# Changing a minibinder for an ESAT-6-like protein

The starting design is a 93-residue minibinder that lays two long helices along the helices of its target, an ESAT-6-like protein from Amycolatopsis. Every structure and binding outcome here is a computed prediction, not a measurement.

Starting design: SFKKLKKAFKKALKLAKKRIDNADDYVDEITEEILKMAKKVAKSKSGYKDEAKIILEHEKEIKELLKKALNPVKSLEDTVDKADAELEAEDDD

Target: MNSGDHFKIVYEAMNTAGRDIQNTATQIGQAAEDQVARMRNTIGAGWGGNNAEEMGQQFALMQKRTGYHVDGMNQSGRDYDSVCNIGQTCESRVSNIVNS

A model of the two together, with the target as the first chain:
Amino acid sequence: MNSGDHFKIVYEAMNTAGRDIQNTATQIGQAAEDQVARMRNTIGAGWGGNNAEEMGQQFALMQKRTGYHVDGMNQSGRDYDSVCNIGQTCESRVSNIVNS
Amino acid sequence: SFKKLKKAFKKALKLAKKRIDNADDYVDEITEEILKMAKKVAKSKSGYKDEAKIILEHEKEIKELLKKALNPVKSLEDTVDKADAELEAEDDD
């Protein structure tokens, strides 16, 4: 196996891991949104009394905090793409120097 | 050139692990907050227990997704380490 084959294996692994992390972050975000929506509907149905506005405020804050963590995980997927692009650019420049 | 790629990659791996760990800790925190709200709005102890079961099942789902997100990070680290070792072995002589 030559050096180009090692780089190709690493790039493919990075792209796959990046997509898997982003897909997982999407699933986490959806699960959190479902939980918050379910509680909002429960409060809206009059379950548990007249604290609806205070509870709504707490749910909105929870959605925002959850979003920050989901965004961080999505950024890790993008970080892997960025590292892959840097490596491919470096290989292209070296190849051009040798062939010129 | 592979040394610089490996360094950048290891930094991104470390950050991804930290973000997953931070999210895992936050899932514990938000679950406790949601359980407190469910207890406040429950009309009965039985109603709370039914709601709490659903909330805890959602927590388990999110925790499994976070654990699943860590697997590609570990696998990628092993792949990079293997490629690095094989390239160093080829540079002898």
């Amino acid at each position: 196996m030559n050096s180009g084959d090692h780089f190709k294996i690493v790039y493919e692994a990075m792209n796959t891991a990046g997509r898997d992390i982003q897909n997982t972050a999407t699933q986490i975000g959806q699960a959190a949104e479902d939980q918050v929506a379910r509680m909002r509907n429960t409060i809206g149905a009059g379950w548990g009394g007249n604290n609806a506005e205070e509870m709504g405020q707490q749910f909105a804050l929870m959605q925002k905090r959850t979003g920050y963590h989901v965004d961080g995980m999505n950024q890790s997927g993008r970080d892997y793409d960025s590292v892959c692009n840097i490596g491919q650019t470096c290989e292209s420049r070296v190849s051009n120097i040798v062939n010129s | 050139s592979f040394k610089k790629l490996k360094k950048a990659f290891k930094k991104a791996l470390k950050l991804a692990k930290k973000r997953i760990d931070n999210a895992d800790d936050y899932v514990d925190e938000i679950t406790e907050e949601i359980l407190k709200m469910a207890k406040k709005v429950a009309k009965s102890k039985s109603g709370y227990k039914d709601e709490a079961k659903i909330i805890l099942e959602h927590e388990k789902e999110i925790k499994e997704l976070l654990k699943k997100a860590l697997n590609p990070v570990k696998s990628l680290e092993d792949t990079v380490d293997k490629a690095d070792a094989e390239l160093e072995a080829e540079d002898d002589d």

Each round changes the parent, the best design so far. Residues belong to the binder unless marked as the target's.

## Round 1: I34L + H58S

Q: Is I34L + H58S predicted to improve binding, or be a liability?

A: It greatly improves predicted binding and becomes the parent. L34 keeps target M62 and trades target Q35 for F59, a plausibly better partner for a hydrophobic side chain. The smaller S58 stays against target Q35, while I54 and I55 reach target M39. The helices may nest better, though neither change can be credited alone.

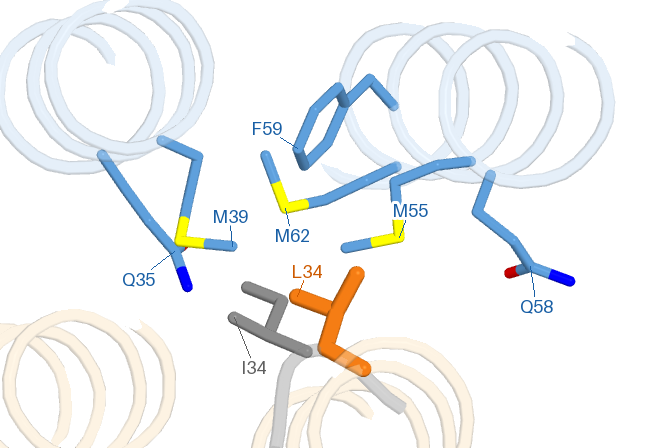
I34L, with the old side chain gray, the new one orange and target residues, including Q35, F59 and M62, blue. Only one of the repeated predictions is pictured each time, with dashes for its possible hydrogen bonds; the text counts only contacts that most of the models share.

## Round 2: T79F + L87F

Q: True or false: T79F + L87F would boost predicted affinity.

A: False; predicted affinity goes down, so the parent stays. F79 shifts from target A13 to I9 and V10, while F87 loses leucine's contacts with target S3 and H6. E86 also loses its hydrogen bond to target H6, suggesting that the two rings together fit this end poorly.

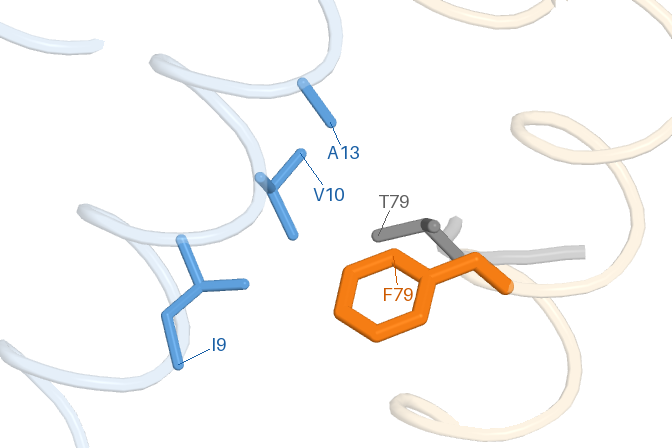
T79F beside target I9, V10 and A13.

## Round 3: R19T + E29D

Q: What's the computed binding outcome of R19T + E29D?

A: A large predicted reduction, and both are dropped. In the parent, R19 hydrogen-bonds to target S76 and the G72 backbone and forms a salt bridge with target D79; E29 pairs with target R65. Shorter side chains probably cannot preserve these links, but the variant's placement is too uncertain to describe new contacts.

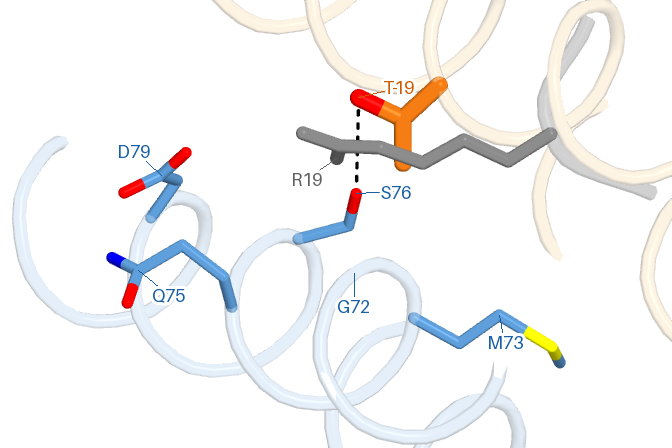
R19T with target G72, S76 and D79.

## Round 4: F9V + L13D + N22A

Q: Relative to the parent, would F9V + L13D + N22A be expected to raise or lower binding?

A: Raise it, most likely, and by a lot; this becomes the parent. Where L13 only grazes target Y80, D13 hydrogen-bonds to it. V9 keeps target M14 with less bulk, and position 22 stays marginal at target H69. The new bond may help, but its share is not isolated.

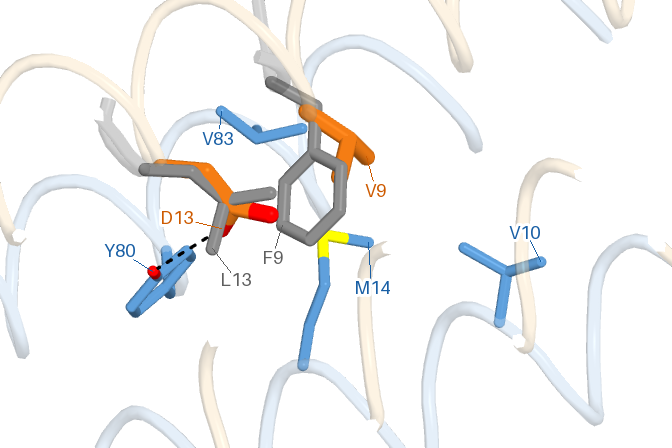
F9V and L13D with target M14, Y80 and V83.

## Round 5: F2L + M37Y + K45F

Q: Is modelled binding worse or better with F2L + M37Y + K45F?

A: Neither, and the parent stays. Y37 adds target Q58, but L2 gives up target H6 and V10, and loop position 45 loses target W47. Gains and losses may cancel.

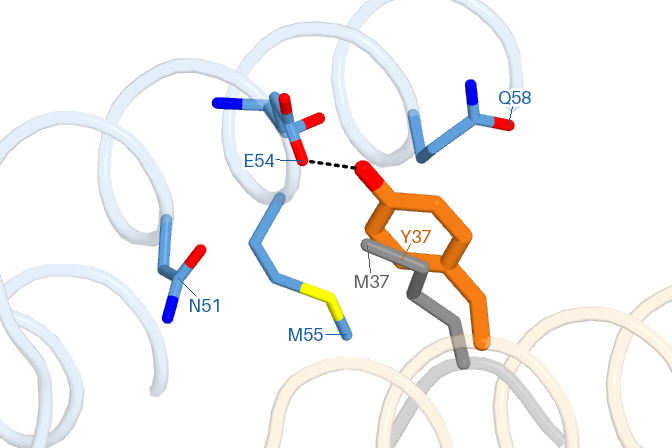
M37Y beside target E54, M55 and Q58.

## Round 6: M37A + P72A

Q: Suppose M37A + P72A were present. Would this be a poorer predicted binder?

A: No, a better one, which becomes the parent. A37 trades target E54 and M55 for Q58, and A72 only brushes proline's partners, target A17 and D20. Meanwhile, I54 gains target T42 and L65 gains target T24. Removing proline may steady the second helix, and trimming methionine may allow closer seating.

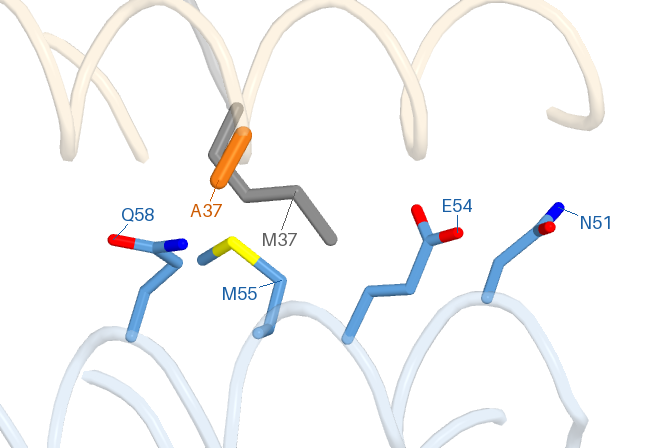
M37A beside target E54, M55 and Q58.

## Round 7: A22Q + I55A + T79L

Q: Does A22Q + I55A + T79L improve computed binding, or is it a liability?

A: Neither; it's neutral and is not kept. A55 loses target M39 and F59, L79 swaps target A13 for I9, and Q22 still hardly reaches target H69. New contacts from K4 and A16 may compensate.

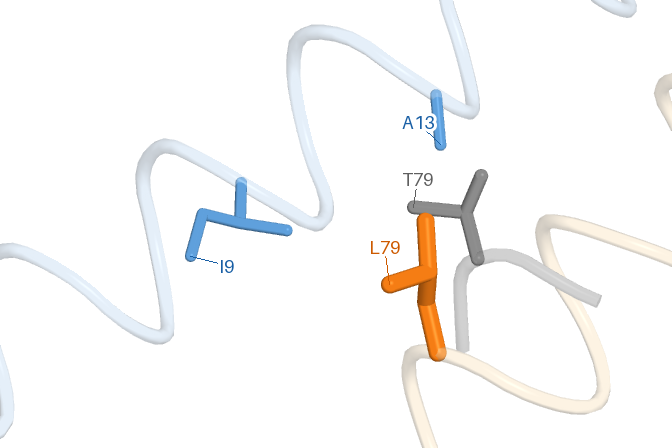
T79L with target I9 and A13.

## Round 8: F2W + A37I + L76A

Q: True or false: F2W + A37I + L76A would boost modelled affinity.

A: False; modelled affinity stays level, and the parent stands. W2 keeps phenylalanine's partners. A76 loses target M14, A17 and Y80, perhaps offset by I37 reaching target E54 and M55.

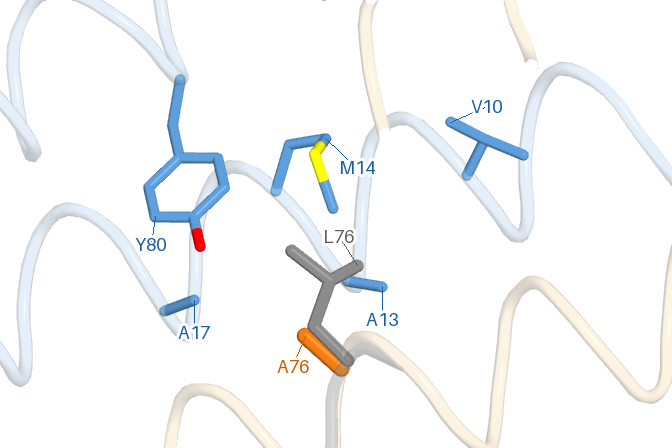
L76A with target A13, M14, A17 and Y80.

## Round 9: V9S + E86D

Q: What's the predicted binding outcome of V9S + E86D?

A: No meaningful shift, so neither is kept. Polar S9 only skims target M14, and the shorter D86 touches target H6 without the hydrogen bond. L5 now reaches target M14, possibly covering for valine.

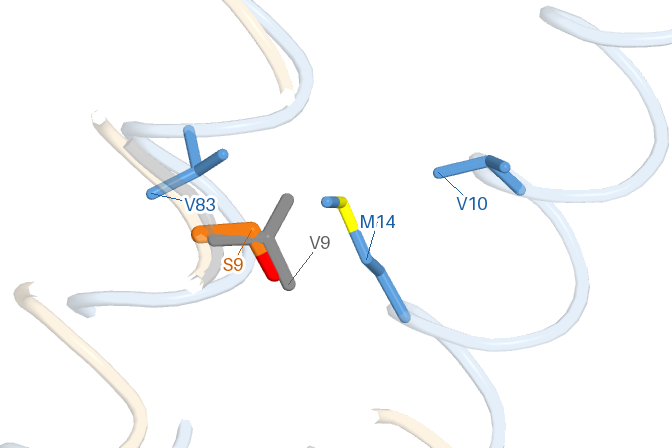
V9S near target V10, M14 and V83.

## Round 10: K45M + A69Q + E86Q

Q: Would K45M + A69Q + E86Q be expected to raise or lower binding?

A: Neither; expected binding matches the parent, which stays. Q69 retains target T24 and adds hydrogen bonds to target H69 and the I21 backbone. However, Q86 loses the bond to target H6, and Y26 loses its bond to the target's M62 backbone. Position 45 remains without a stable partner.

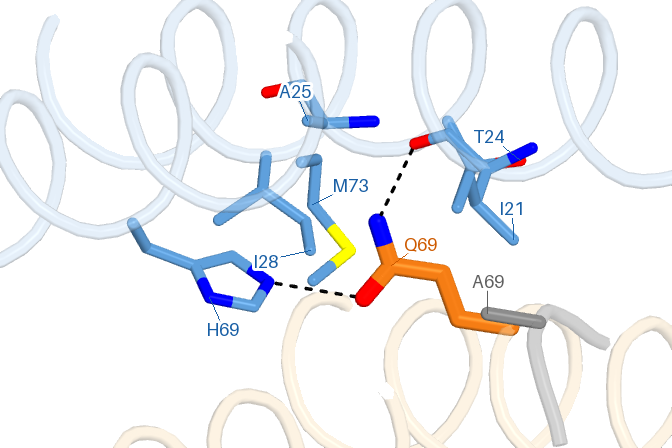
A69Q among target I21, T24, H69 and M73.

## Round 11: V9T + L70M

Q: Is predicted binding worse or better with V9T + L70M?

A: Neither; the parent is retained. Threonine resembles valine in shape and keeps target M14, while position 70 has no lasting target contact before or after.

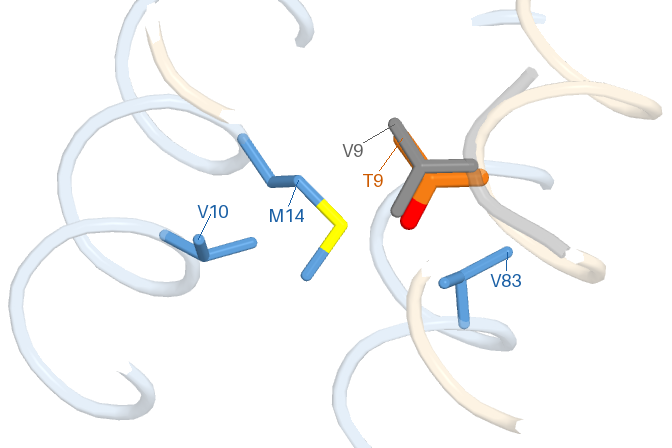
V9T near target V10, M14 and V83.

## Round 12: A38W + S44T

Q: Suppose A38W + S44T were present. Would computed binding be poorer?

A: No, about as good as before; neither carries forward. W38 leaves target M55 for R38, M39 and T42 and hydrogen-bonds to target Q35. Position 44 stays off the interface. V9 and A23 lose contacts, so the large ring may rearrange the fit without improving it.

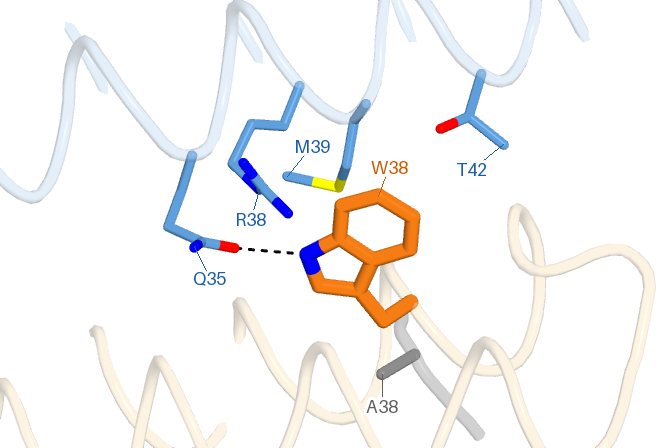
A38W with target Q35, R38, M39 and T42, the old binder overlaid on the new pose.

## Round 13: D13N + E51L

Q: Does D13N + E51L improve predicted binding, or is it a liability?

A: Neither; it's neutral, and the parent stays. N13 preserves the hydrogen bond to target Y80, suggesting that charge is dispensable there. L51 adds hydrophobic contacts with target I43 and W47, but L34 loses target Q58 and F59.

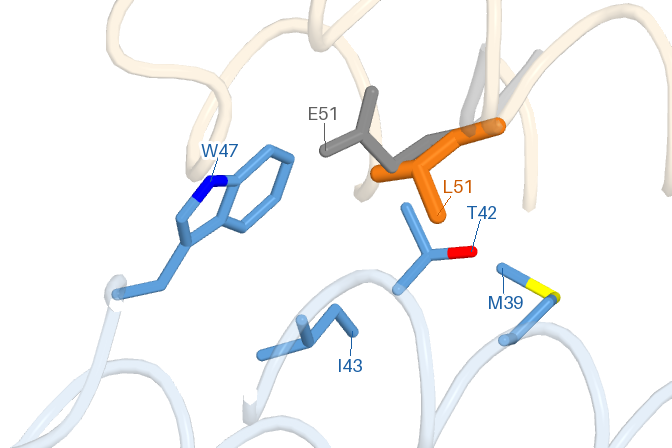
E51L with target M39, T42, I43 and W47.

## Round 14: Y26Q + L87I

Q: True or false: Y26Q + L87I would boost computed affinity.

A: False; computed affinity stays level, so both are dropped. Q26 replaces tyrosine's hydrogen bonds to target M62 and T66 with one to target H69, and still lies against target R65. I87 keeps target H6 but loses target S3.

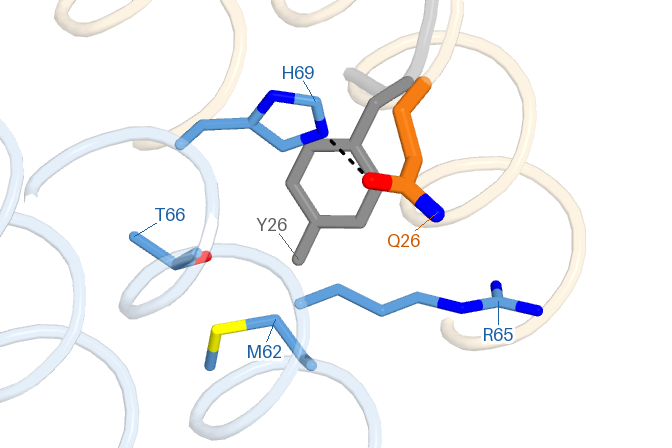
Y26Q with target M62, R65, T66 and H69.

## Round 15: L34K + A69T

Q: Would L34K + A69T be expected to raise or lower binding?

A: Neither, most likely, so the parent stands. K34 gives up target Q58 and F59 but hydrogen-bonds to target Q35. T69 adds bonds to target T24 and the D20 backbone. These polar links may repay the lost packing.

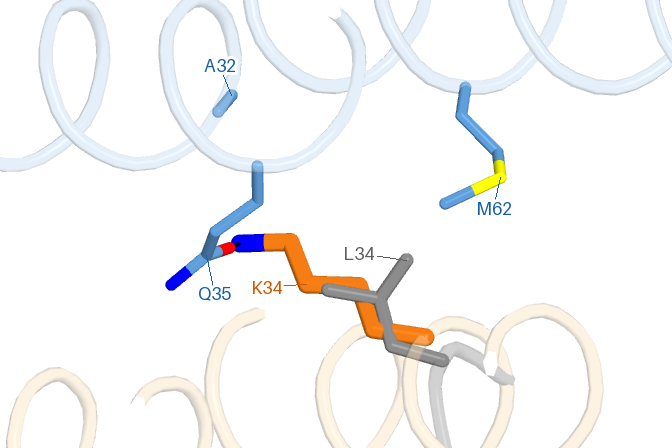
L34K with target A32, Q35 and M62, the old binder overlaid on the new pose.

## Round 16: Y26F + L76P

Q: Is modelled binding worse or better with Y26F + L76P?

A: Neither, and the parent stays. F26 loses tyrosine's hydrogen bonds but keeps its ring against target R65, T66 and H69. P76 loses only target A13. Proline usually strains a helix, and the contacts don't explain its tolerance here.

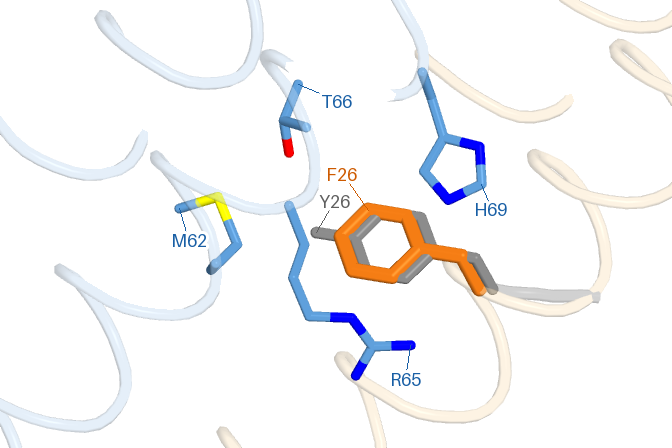
Y26F with target M62, R65, T66 and H69.

## The best design

The round 6 design ranks highest, with predicted binding far better than the start's. It carries F9V + L13D + N22A + I34L + M37A + H58S + P72A.

Final sequence: SFKKLKKAVKKADKLAKKRIDAADDYVDEITEELLKAAKKVAKSKSGYKDEAKIILESEKEIKELLKKALNAVKSLEDTVDKADAELEAEDDD

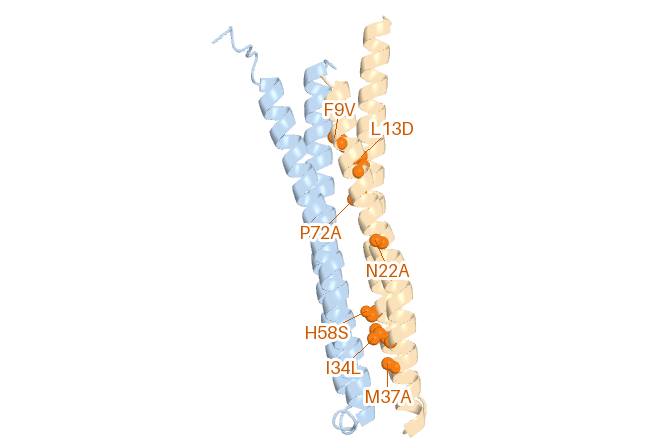
The final complex, with the target pale blue, the binder pale orange and side chains that differ from the start as orange spheres.

## What this target wants

The predictions favor a long hydrophobic face: F2 and L5 at target F7 and V10, L34 and I55 at target F59, I54 at target M39, and I62, L65 and L66 around target I28. Alongside it, they favor long, charged R19 and E29 opposite target D79 and R65, and a hydrogen-bonding aspartate or asparagine at 13 for target Y80.

Smaller side chains at 9, 22, 37 and 58, and alanine at 72, all belong to combinations with better predicted binding, though none is tested alone. Positions 26, 34 and 69 accept varied chemistry, and extra contacts need not bring a predicted gain. The combinations to avoid are shortening R19 and E29 together, and placing phenylalanine at both 79 and 87.